# Shaping an antibody Fv against a nucleoid-associated protein

We start with an antibody Fv, a paired VH and VL, that has no well-defined way of sitting on its target. That target is Desgi_0110, a nucleoid-associated protein from Eubacteriales.

Target sequence: MMNNMGNFMPLVQELQEQLKKMTVKVSAGEGAVQIVMNGNQEVVQLHFKPESVQDPARLAQLTTEAFNEGMRESKKMVREQLSKLTGGLAIPTVPGLI

Starting design: VH: QVQLVQSGAEVKKPGSSVKVSCKASGGTLRYSYISWVRQAPGQGLEWMGWIFGISGFTNYAQKFQGRVIITADESSNTAYMELNSLKSEDTAVYYCAKAIKYEDPDTGRYYAIPAAIWGQGTMVTVSS VL: DIVLTQTPLSLPVSLGDQASISCRSSQSIVDSDGNSFLHWYLQKPGQSPKLLIYKVSNRESGVPDRFSGSGSGTDFTLKISRVEAEDLGVYFCSQRDETLQLTFGAGTKLELK

Predicted complex (target, then binder):
Amino acid sequence: MMNNMGNFMPLVQELQEQLKKMTVKVSAGEGAVQIVMNGNQEVVQLHFKPESVQDPARLAQLTTEAFNEGMRESKKMVREQLSKLTGGLAIPTVPGLI
Amino acid sequence: QVQLVQSGAEVKKPGSSVKVSCKASGGTLRYSYISWVRQAPGQGLEWMGWIFGISGFTNYAQKFQGRVIITADESSNTAYMELNSLKSEDTAVYYCAKAIKYEDPDTGRYYAIPAAIWGQGTMVTVSS
Amino acid sequence: DIVLTQTPLSLPVSLGDQASISCRSSQSIVDSDGNSFLHWYLQKPGQSPKLLIYKVSNRESGVPDRFSGSGSGTDFTLKISRVEAEDLGVYFCSQRDETLQLTFGAGTKLELK
Repeated sequence: MMNNMGNFMPLVQELQEQLKKMTVKVSAGEGAVQIVMNGNQEVVQLHFKPESVQDPARLAQLTTEAFNEGMRESKKMVREQLSKLTGGLAIPTVPGLI
Repeated sequence: QVQLVQSGAEVKKPGSSVKVSCKASGGTLRYSYISWVRQAPGQGLEWMGWIFGISGFTNYAQKFQGRVIITADESSNTAYMELNSLKSEDTAVYYCAKAIKYEDPDTGRYYAIPAAIWGQGTMVTVSS
Repeated sequence: DIVLTQTPLSLPVSLGDQASISCRSSQSIVDSDGNSFLHWYLQKPGQSPKLLIYKVSNRESGVPDRFSGSGSGTDFTLKISRVEAEDLGVYFCSQRDETLQLTFGAGTKLELK
């Protein structure tokens, strides 16, 4: 199934150093939680508004929202970079990676 | 300007292999497609496969799957096509061709034309 | 797999004639963005192929404006408004799919009567 276009993982690995330097910024709860995530799906910065720490359950919910949005935006950024590099080659989705 | 220079003509016996080189100048192969296309005498063009950059990321035409190996070497900026188990039907001129990538100015999307710049061709003759 | 059928296979002309070459695909080659990656090449006698027209209608740099491409879906045409001696040779249409696999038509030989 994933082999219709051969093995694309070496291409993704070659891009990894470039992707580490690219970031997206996401937030939840009107800025109560802010996350900066890179193209390797690593959180590089996490910020809470001080007043938000008063409600741990809500903070956990908002952090989950921000993390999941960051994952989506990071994957989108990676796919855009692959498309730019490959000249629009259709790249299959790999769950958990791209 | 990108130029592709291929290795010289070869005469081979059936059952042997040939490896044709394609050296690029005026641009790097690192993020380029190099396609291999052949043309039997008096016949049309037949795509064999491509390699993308030096990563080993290849795509082969089904007809040649298992017989063709396309590789590239960054240090020499050269792509190679090896065709194994040669038959008389493999007698042809073998071309390498480099892609050009364009950004559509209206949409900002990128696309590739995989066979835009062609080498001079390499005649491979397979005979007893 | 996609098959490209060119007609005619041989096109005798006099210099100054208009020439028209057809390329038909066995199925639509319109991608999800509405693009058809249908290209035209000229192979002059003794030479390697040269890209003339890319993505249906775009002339490559240095290609005279007497060459034009058109078409959509499955039917594509290359026209030469006034044939010159340097235009003689074999014309190939080509397409690539979203995984950049290529197919070529069988070719149309443009030759003098």

Numbering runs sequentially along each chain, without an antibody numbering scheme. Every structure and outcome here is computed, with a structure predictor scoring the interface and nothing measured at the bench. Each variant is built on the best design so far, the incumbent, and compared with it.

## 1. CDR-H2 and CDR-H3

We begin with VH I54->L/K101->R/Y110->E/Y111->W, a poorer predicted binder than the start. The changes keep one positive charge, add a negative one and enlarge a ring. Neither design has a reliable pose, so contacts cannot explain the drop.

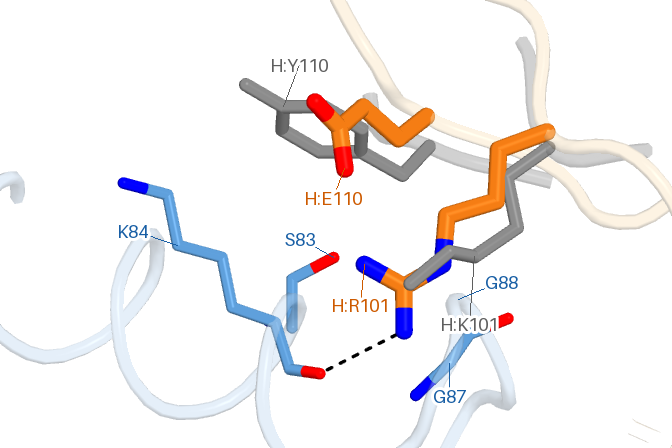
VH K101->R/Y110->E with target S83, K84, G87 and G88, the old binder overlaid on the new pose; in close-ups, old side chains are gray, new ones orange and target residues blue. Here and below, any dashes link polar atoms that lie close in one sampled model; the description keeps to bonds found in a majority of the models.

## 2. Three loops across both chains

VH F52->L/F57->M/A112->V with VL R96->K scores about level with the start. Two CDR-H2 rings become flexible greasy chains, alongside conservative swaps in CDR-H3 and CDR-L3. The placement stays uncertain, and we keep the start.

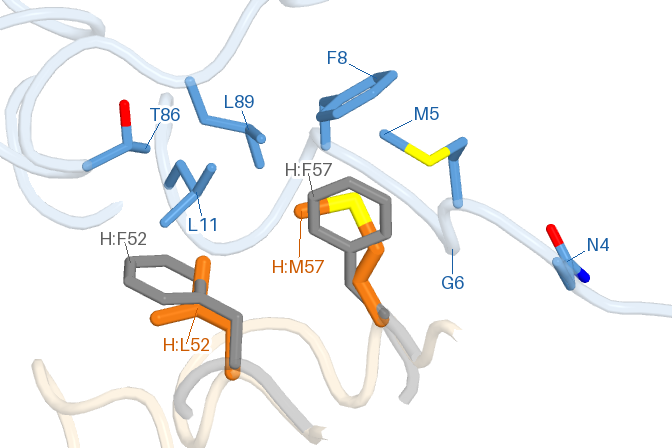
VH F52->L/F57->M with target M5, F8, L11 and L89, the old binder overlaid on the new pose.

## 3. Aromatics in CDR-H1 and CDR-H2

Next comes VH Y33->T/F52->V/F57->M, which is inferior by the score. Removing three rings may leave too little surface for packing, but without a trustworthy pose that is conjecture.

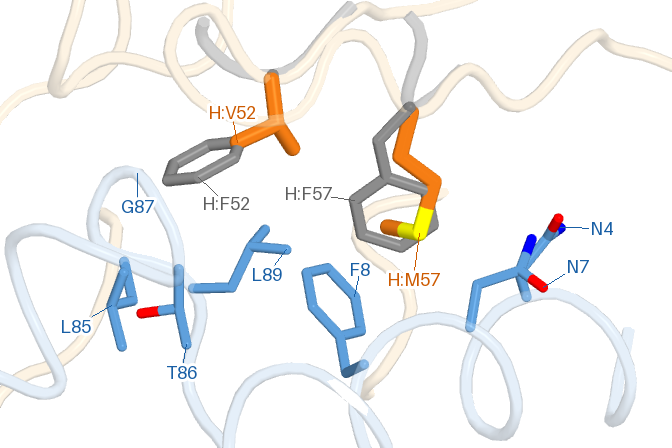
VH F52->V/F57->M with target F8, L85, T86 and L89, the old binder overlaid on the new pose.

## 4. CDR-H3 and CDR-L1

VH D106->E/Y110->R with VL F37->L makes a poorer predicted binder. A charged side chain again replaces VH Y110, this time a positive one. With other changes present and no settled pose, we cannot assign blame.

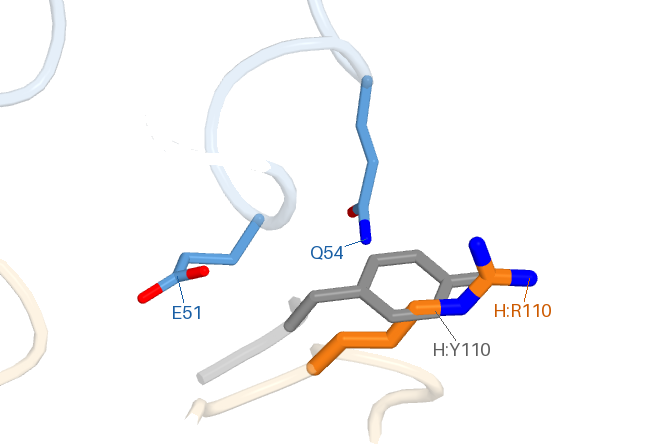
VH Y110->R with target E51 and Q54, the old binder overlaid on the new pose.

## 5. Moving a tryptophan

Combining VH W50->M/Y110->V with VL T99->W gives a variant inferior by the score. Aromatic bulk shifts from VH to CDR-L3, but there are still no dependable contacts to interpret.

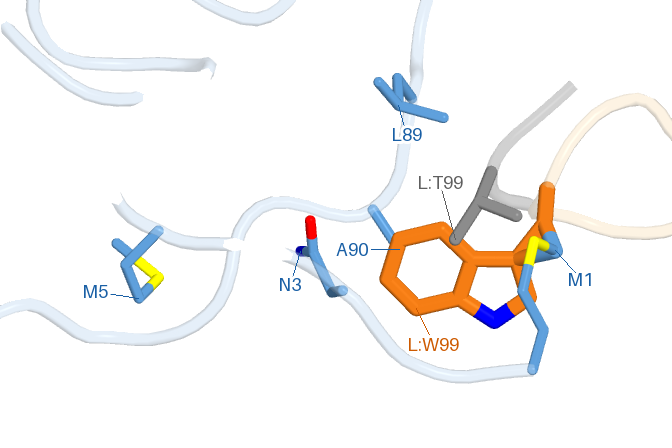
VL T99->W with target M1, N3, M5, L89 and A90.

## 6. VH positions 57 and 109

VH F57->M/R109->T is a better predicted binder than the start and becomes the incumbent. Now we have a pose to read. VH M57, in CDR-H2, rests against target N7 and L89, where its flexible chain may fit more easily than a ring. VH T109, in CDR-H3, has no consistent contact.

Methionine also appears in variants 2 and 3 without a gain, so losing the long, charged arginine may matter too. Neither change is tested alone.

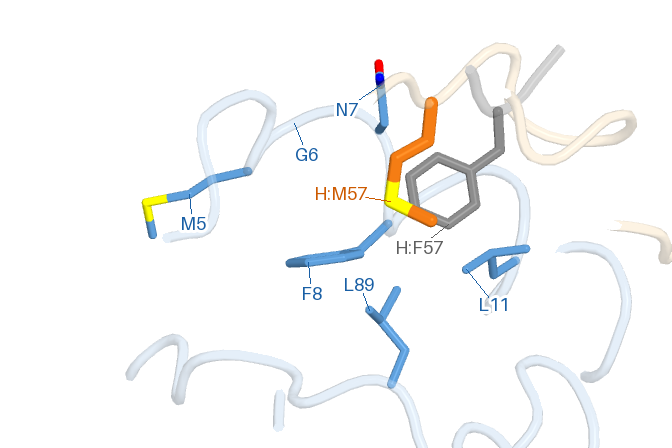
VH F57->M with target M5, N7, F8, L11 and L89.

## 7. CDR-H3 and two VL loops

With VH E103->Y and VL I29->L/L100->F, the design is superior by the score, and all three changes carry forward. In CDR-L3, VL L100 only grazes target T86 and L89, whereas F100 lies against G87, G88 and L89. Glycines leave their backbone exposed, which plausibly suits a flat ring. VH Y103 newly brushes target E80, while VL position 29 stays out of contact.

Elsewhere, VH Y33 gains target L89 as VH M57 loses it, and VH Y110 leaves target G87. The backbones of VH S55 and G56 gain hydrogen bonds to target N7 and N4, respectively.

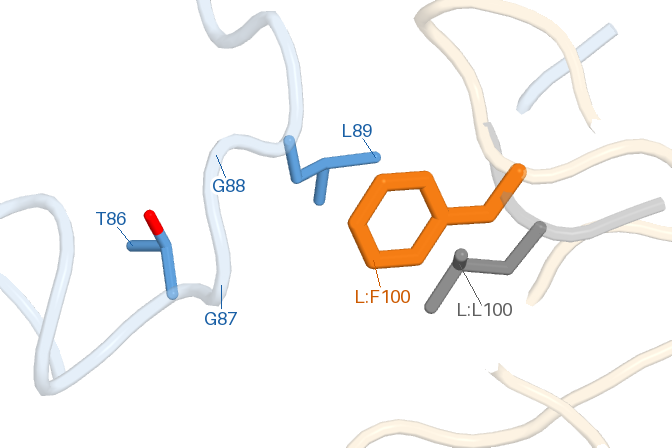
VL L100->F with target T86, G87, G88 and L89.

## 8. CDR-H2 and CDR-L3

VH F52->L/I54->F with VL E98->P is a far poorer predicted binder. VH F52 packs against target L11 and T86, but leucine only skims L11 and L85. VH position 54 loses target E14, and VH S55, G56 and T58 lose backbone hydrogen bonds to the target's N-terminal loop.

VL P98 keeps the backbone hydrogen bond to target A90, though not the glutamate's packing. The losses cluster in CDR-H2, suggesting that this loop sits less well.

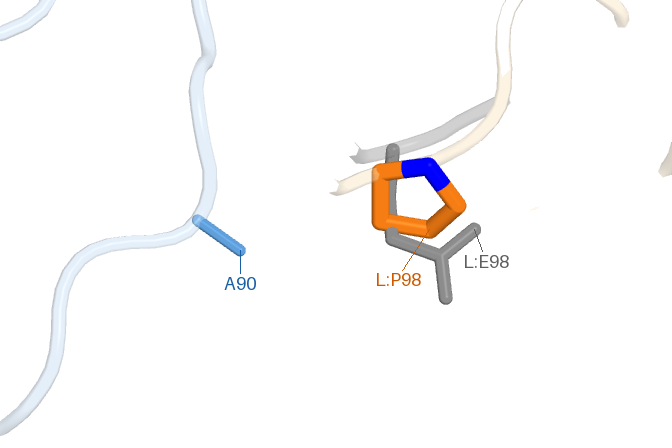
VL E98->P with target A90.

## 9. VH positions 54, 55 and 113, and VL 98

VH I54->F/S55->A/I113->V with VL E98->P is superior by the score and takes over as incumbent. Where VH I54 reaches only target E14, F54 covers P10, L11 and E14. VH position 55 trades its hydrogen bond to target N7 for packing on P10. A ring and a methyl group are reasonable partners for this largely nonpolar helix face.

VH position 113 remains out of contact, VL P98 holds its bond to target A90, and VL R96 gains one to the backbone of target G87. The costs include the salt bridge from VH R30 to target E14 and the contact of VH F52 with target T86. Two of these changes also occur in variant 8, so their effect appears to depend on their company.

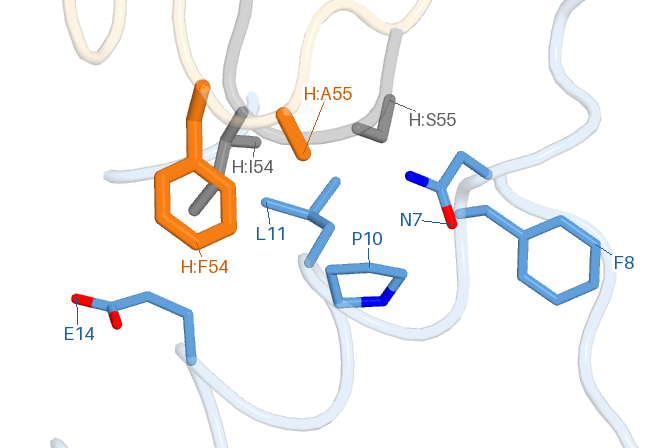
VH I54->F/S55->A with target N7, F8, P10, L11 and E14.

## 10. Polar residues in VL

The score hardly moves for VL S36->T/Q101->S, and the incumbent stays. Neither residue at VL 36 engages the target. The shorter VL S101 loses glutamine's hydrogen bond to the backbone of target M1, so that bond probably contributes little.

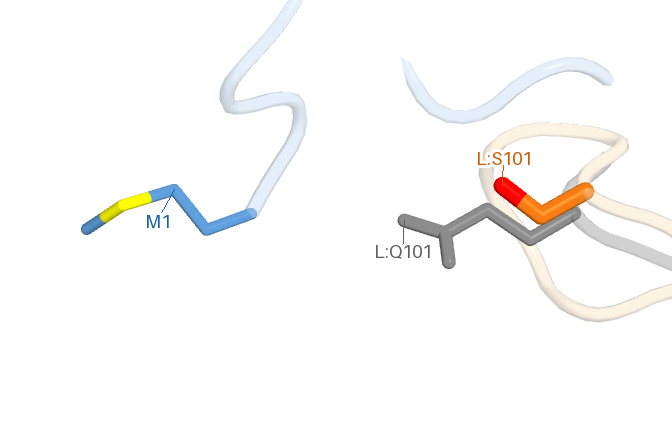
VL Q101->S with target M1.

## 11. Neighbours in CDR-H2

VH F52->L/G53->V is about as good a predicted binder as the incumbent, which we retain. VH L52 gives up target L11 and merely grazes L85, while position 53 makes no lasting contact either way. VH F54 and A55 lose target P10, but F54 picks up L85 and VH R30 regains its salt bridge to E14. These trades may cancel, and leucine at VH 52 looks tolerable in this setting.

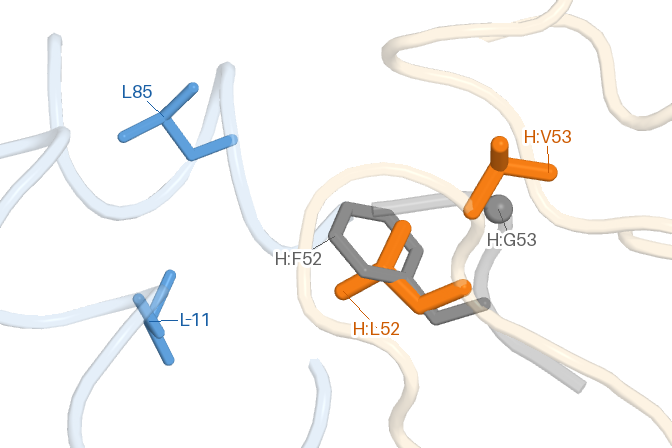
VH F52->L/G53->V with target L11 and L85.

## 12. All three VH loops and CDR-L3

The variant VH Y31->F/F52->I/G108->Y with VL F100->L is inferior by the score. VH F31 still packs against target E14 and L85 but lacks the hydroxyl to bond with E14. VH I52 loses target L11, and VL L100 keeps L89 while uncovering G87 and G88.

VH Y108 reaches target K76, and VH Y103 settles against E80. These gains apparently fail to offset the losses.

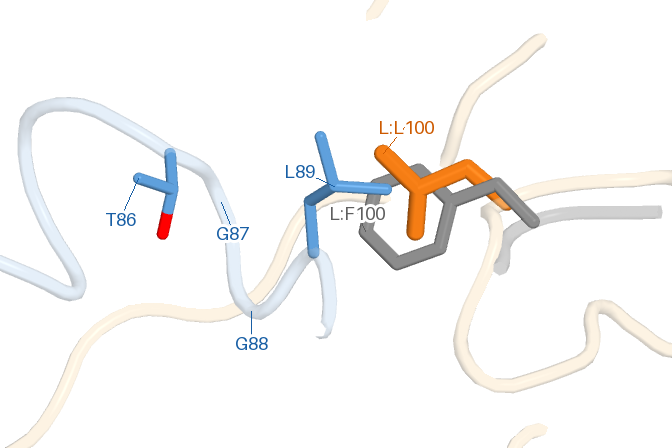
VL F100->L with target T86, G87, G88 and L89.

## 13. Larger side chains on both chains

VH A55->I/Y110->W with VL R96->F/F100->Y yields a much poorer predicted binder. VH I55 extends from target P10 to L11, while VH F54 loses both, suggesting crowding. VH W110 keeps target K84 but loses tyrosine's packing and backbone hydrogen bond at S83.

VL F96 cannot replace arginine's hydrogen bond to target G87. VL Y100 bonds to the backbone of target A90 but leaves both glycines, and VH Y33 loses target L89. Both ends of the site suffer.

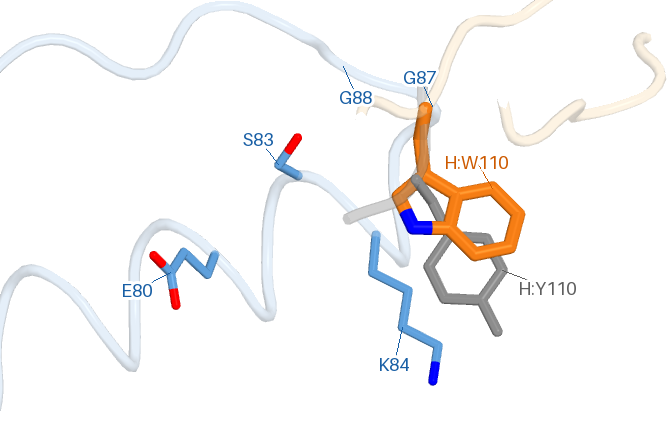
VH Y110->W with target E80, S83, K84, G87 and G88.

## 14. VH positions 33 and 114

For VH Y33->I/P114->V, the result is inferior by the score. VH Y33 packs against target T86 and L89 and hydrogen-bonds to the T86 backbone. Isoleucine, shorter and nonpolar, just brushes L89, and VL R96 also loses target G87. Losing the tyrosine is the likelier cause, although VH P114, itself out of contact, could help shape CDR-H3.

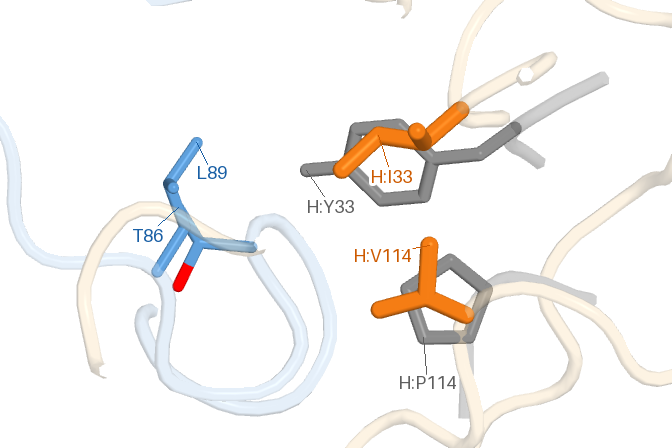
VH Y33->I/P114->V with target T86 and L89.

## 15. CDR-H2 and both CDR3 loops

VH T58->F/Y103->L/G108->N with VL P98->R is far inferior by the score. VH T58 hydrogen-bonds to the backbone of target N4 through both its main chain and its hydroxyl, whereas phenylalanine only leans against N4. VH positions 103 and 108 lose their light touch on target E80, while VL R98 preserves the bond to target A90.

VH F54 also loses target P10 and L11, and VH Y33 loses L89. Perhaps the threonine anchors CDR-H2, though no variant isolates it.

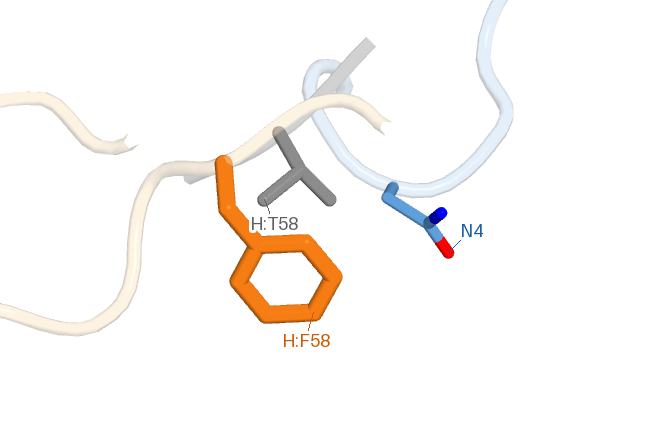
VH T58->F with target N4.

## What this target wants

The best design is variant 9, carrying VH I54->F/S55->A/F57->M/E103->Y/R109->T/I113->V and VL I29->L/E98->P/L100->F. It is a far better predicted binder than the start, with moderate confidence in its interface.

Final design: VH: QVQLVQSGAEVKKPGSSVKVSCKASGGTLRYSYISWVRQAPGQGLEWMGWIFGFAGMTNYAQKFQGRVIITADESSNTAYMELNSLKSEDTAVYYCAKAIKYYDPDTGTYYAVPAAIWGQGTMVTVSS VL: DIVLTQTPLSLPVSLGDQASISCRSSQSLVDSDGNSFLHWYLQKPGQSPKLLIYKVSNRESGVPDRFSGSGSGTDFTLKISRVEAEDLGVYFCSQRDPTFQLTFGAGTKLELK

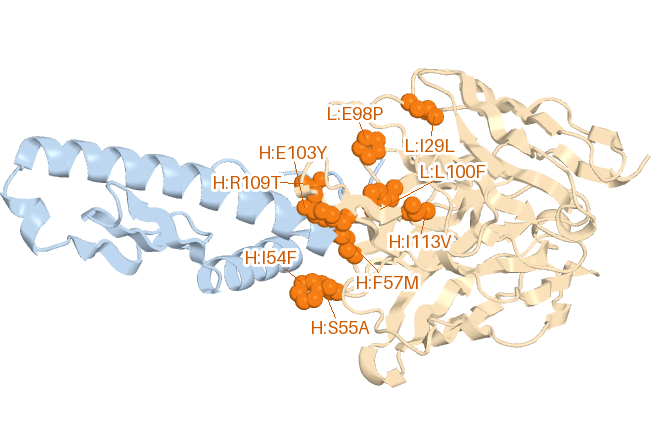
The whole final complex, with the target pale blue, the binder pale orange and side chains that differ from the start as orange spheres.

On the target's N-terminal side, the predictions favor nonpolar cover for M5, F8, P10 and L11. That comes from rings at VH 50, 52 and 54, a small alanine at VH 55 and a flexible methionine at VH 57. Hydroxyl-bearing VH Y31 and T58 secure target E14 and N4.

Along target S83 to A90, they favor rings combined with hydrogen bonds to the backbone. VH Y33 and Y110 and VL F100 supply the packing, while the long donors VH K101 and VL R96 reach the backbone of target K84, L85 and G87.

Because the changes come in groups, the warnings are inferences. The predictions discourage crowding VH 55, replacing the rings at VH 33, VH 110 or VL 100, and trading hydrogen-bonding side chains for purely greasy ones. Restoring the salt bridge between VH R30 and target E14 is not enough, since it returns in variants 11, 13 and 15 and none is a better predicted binder.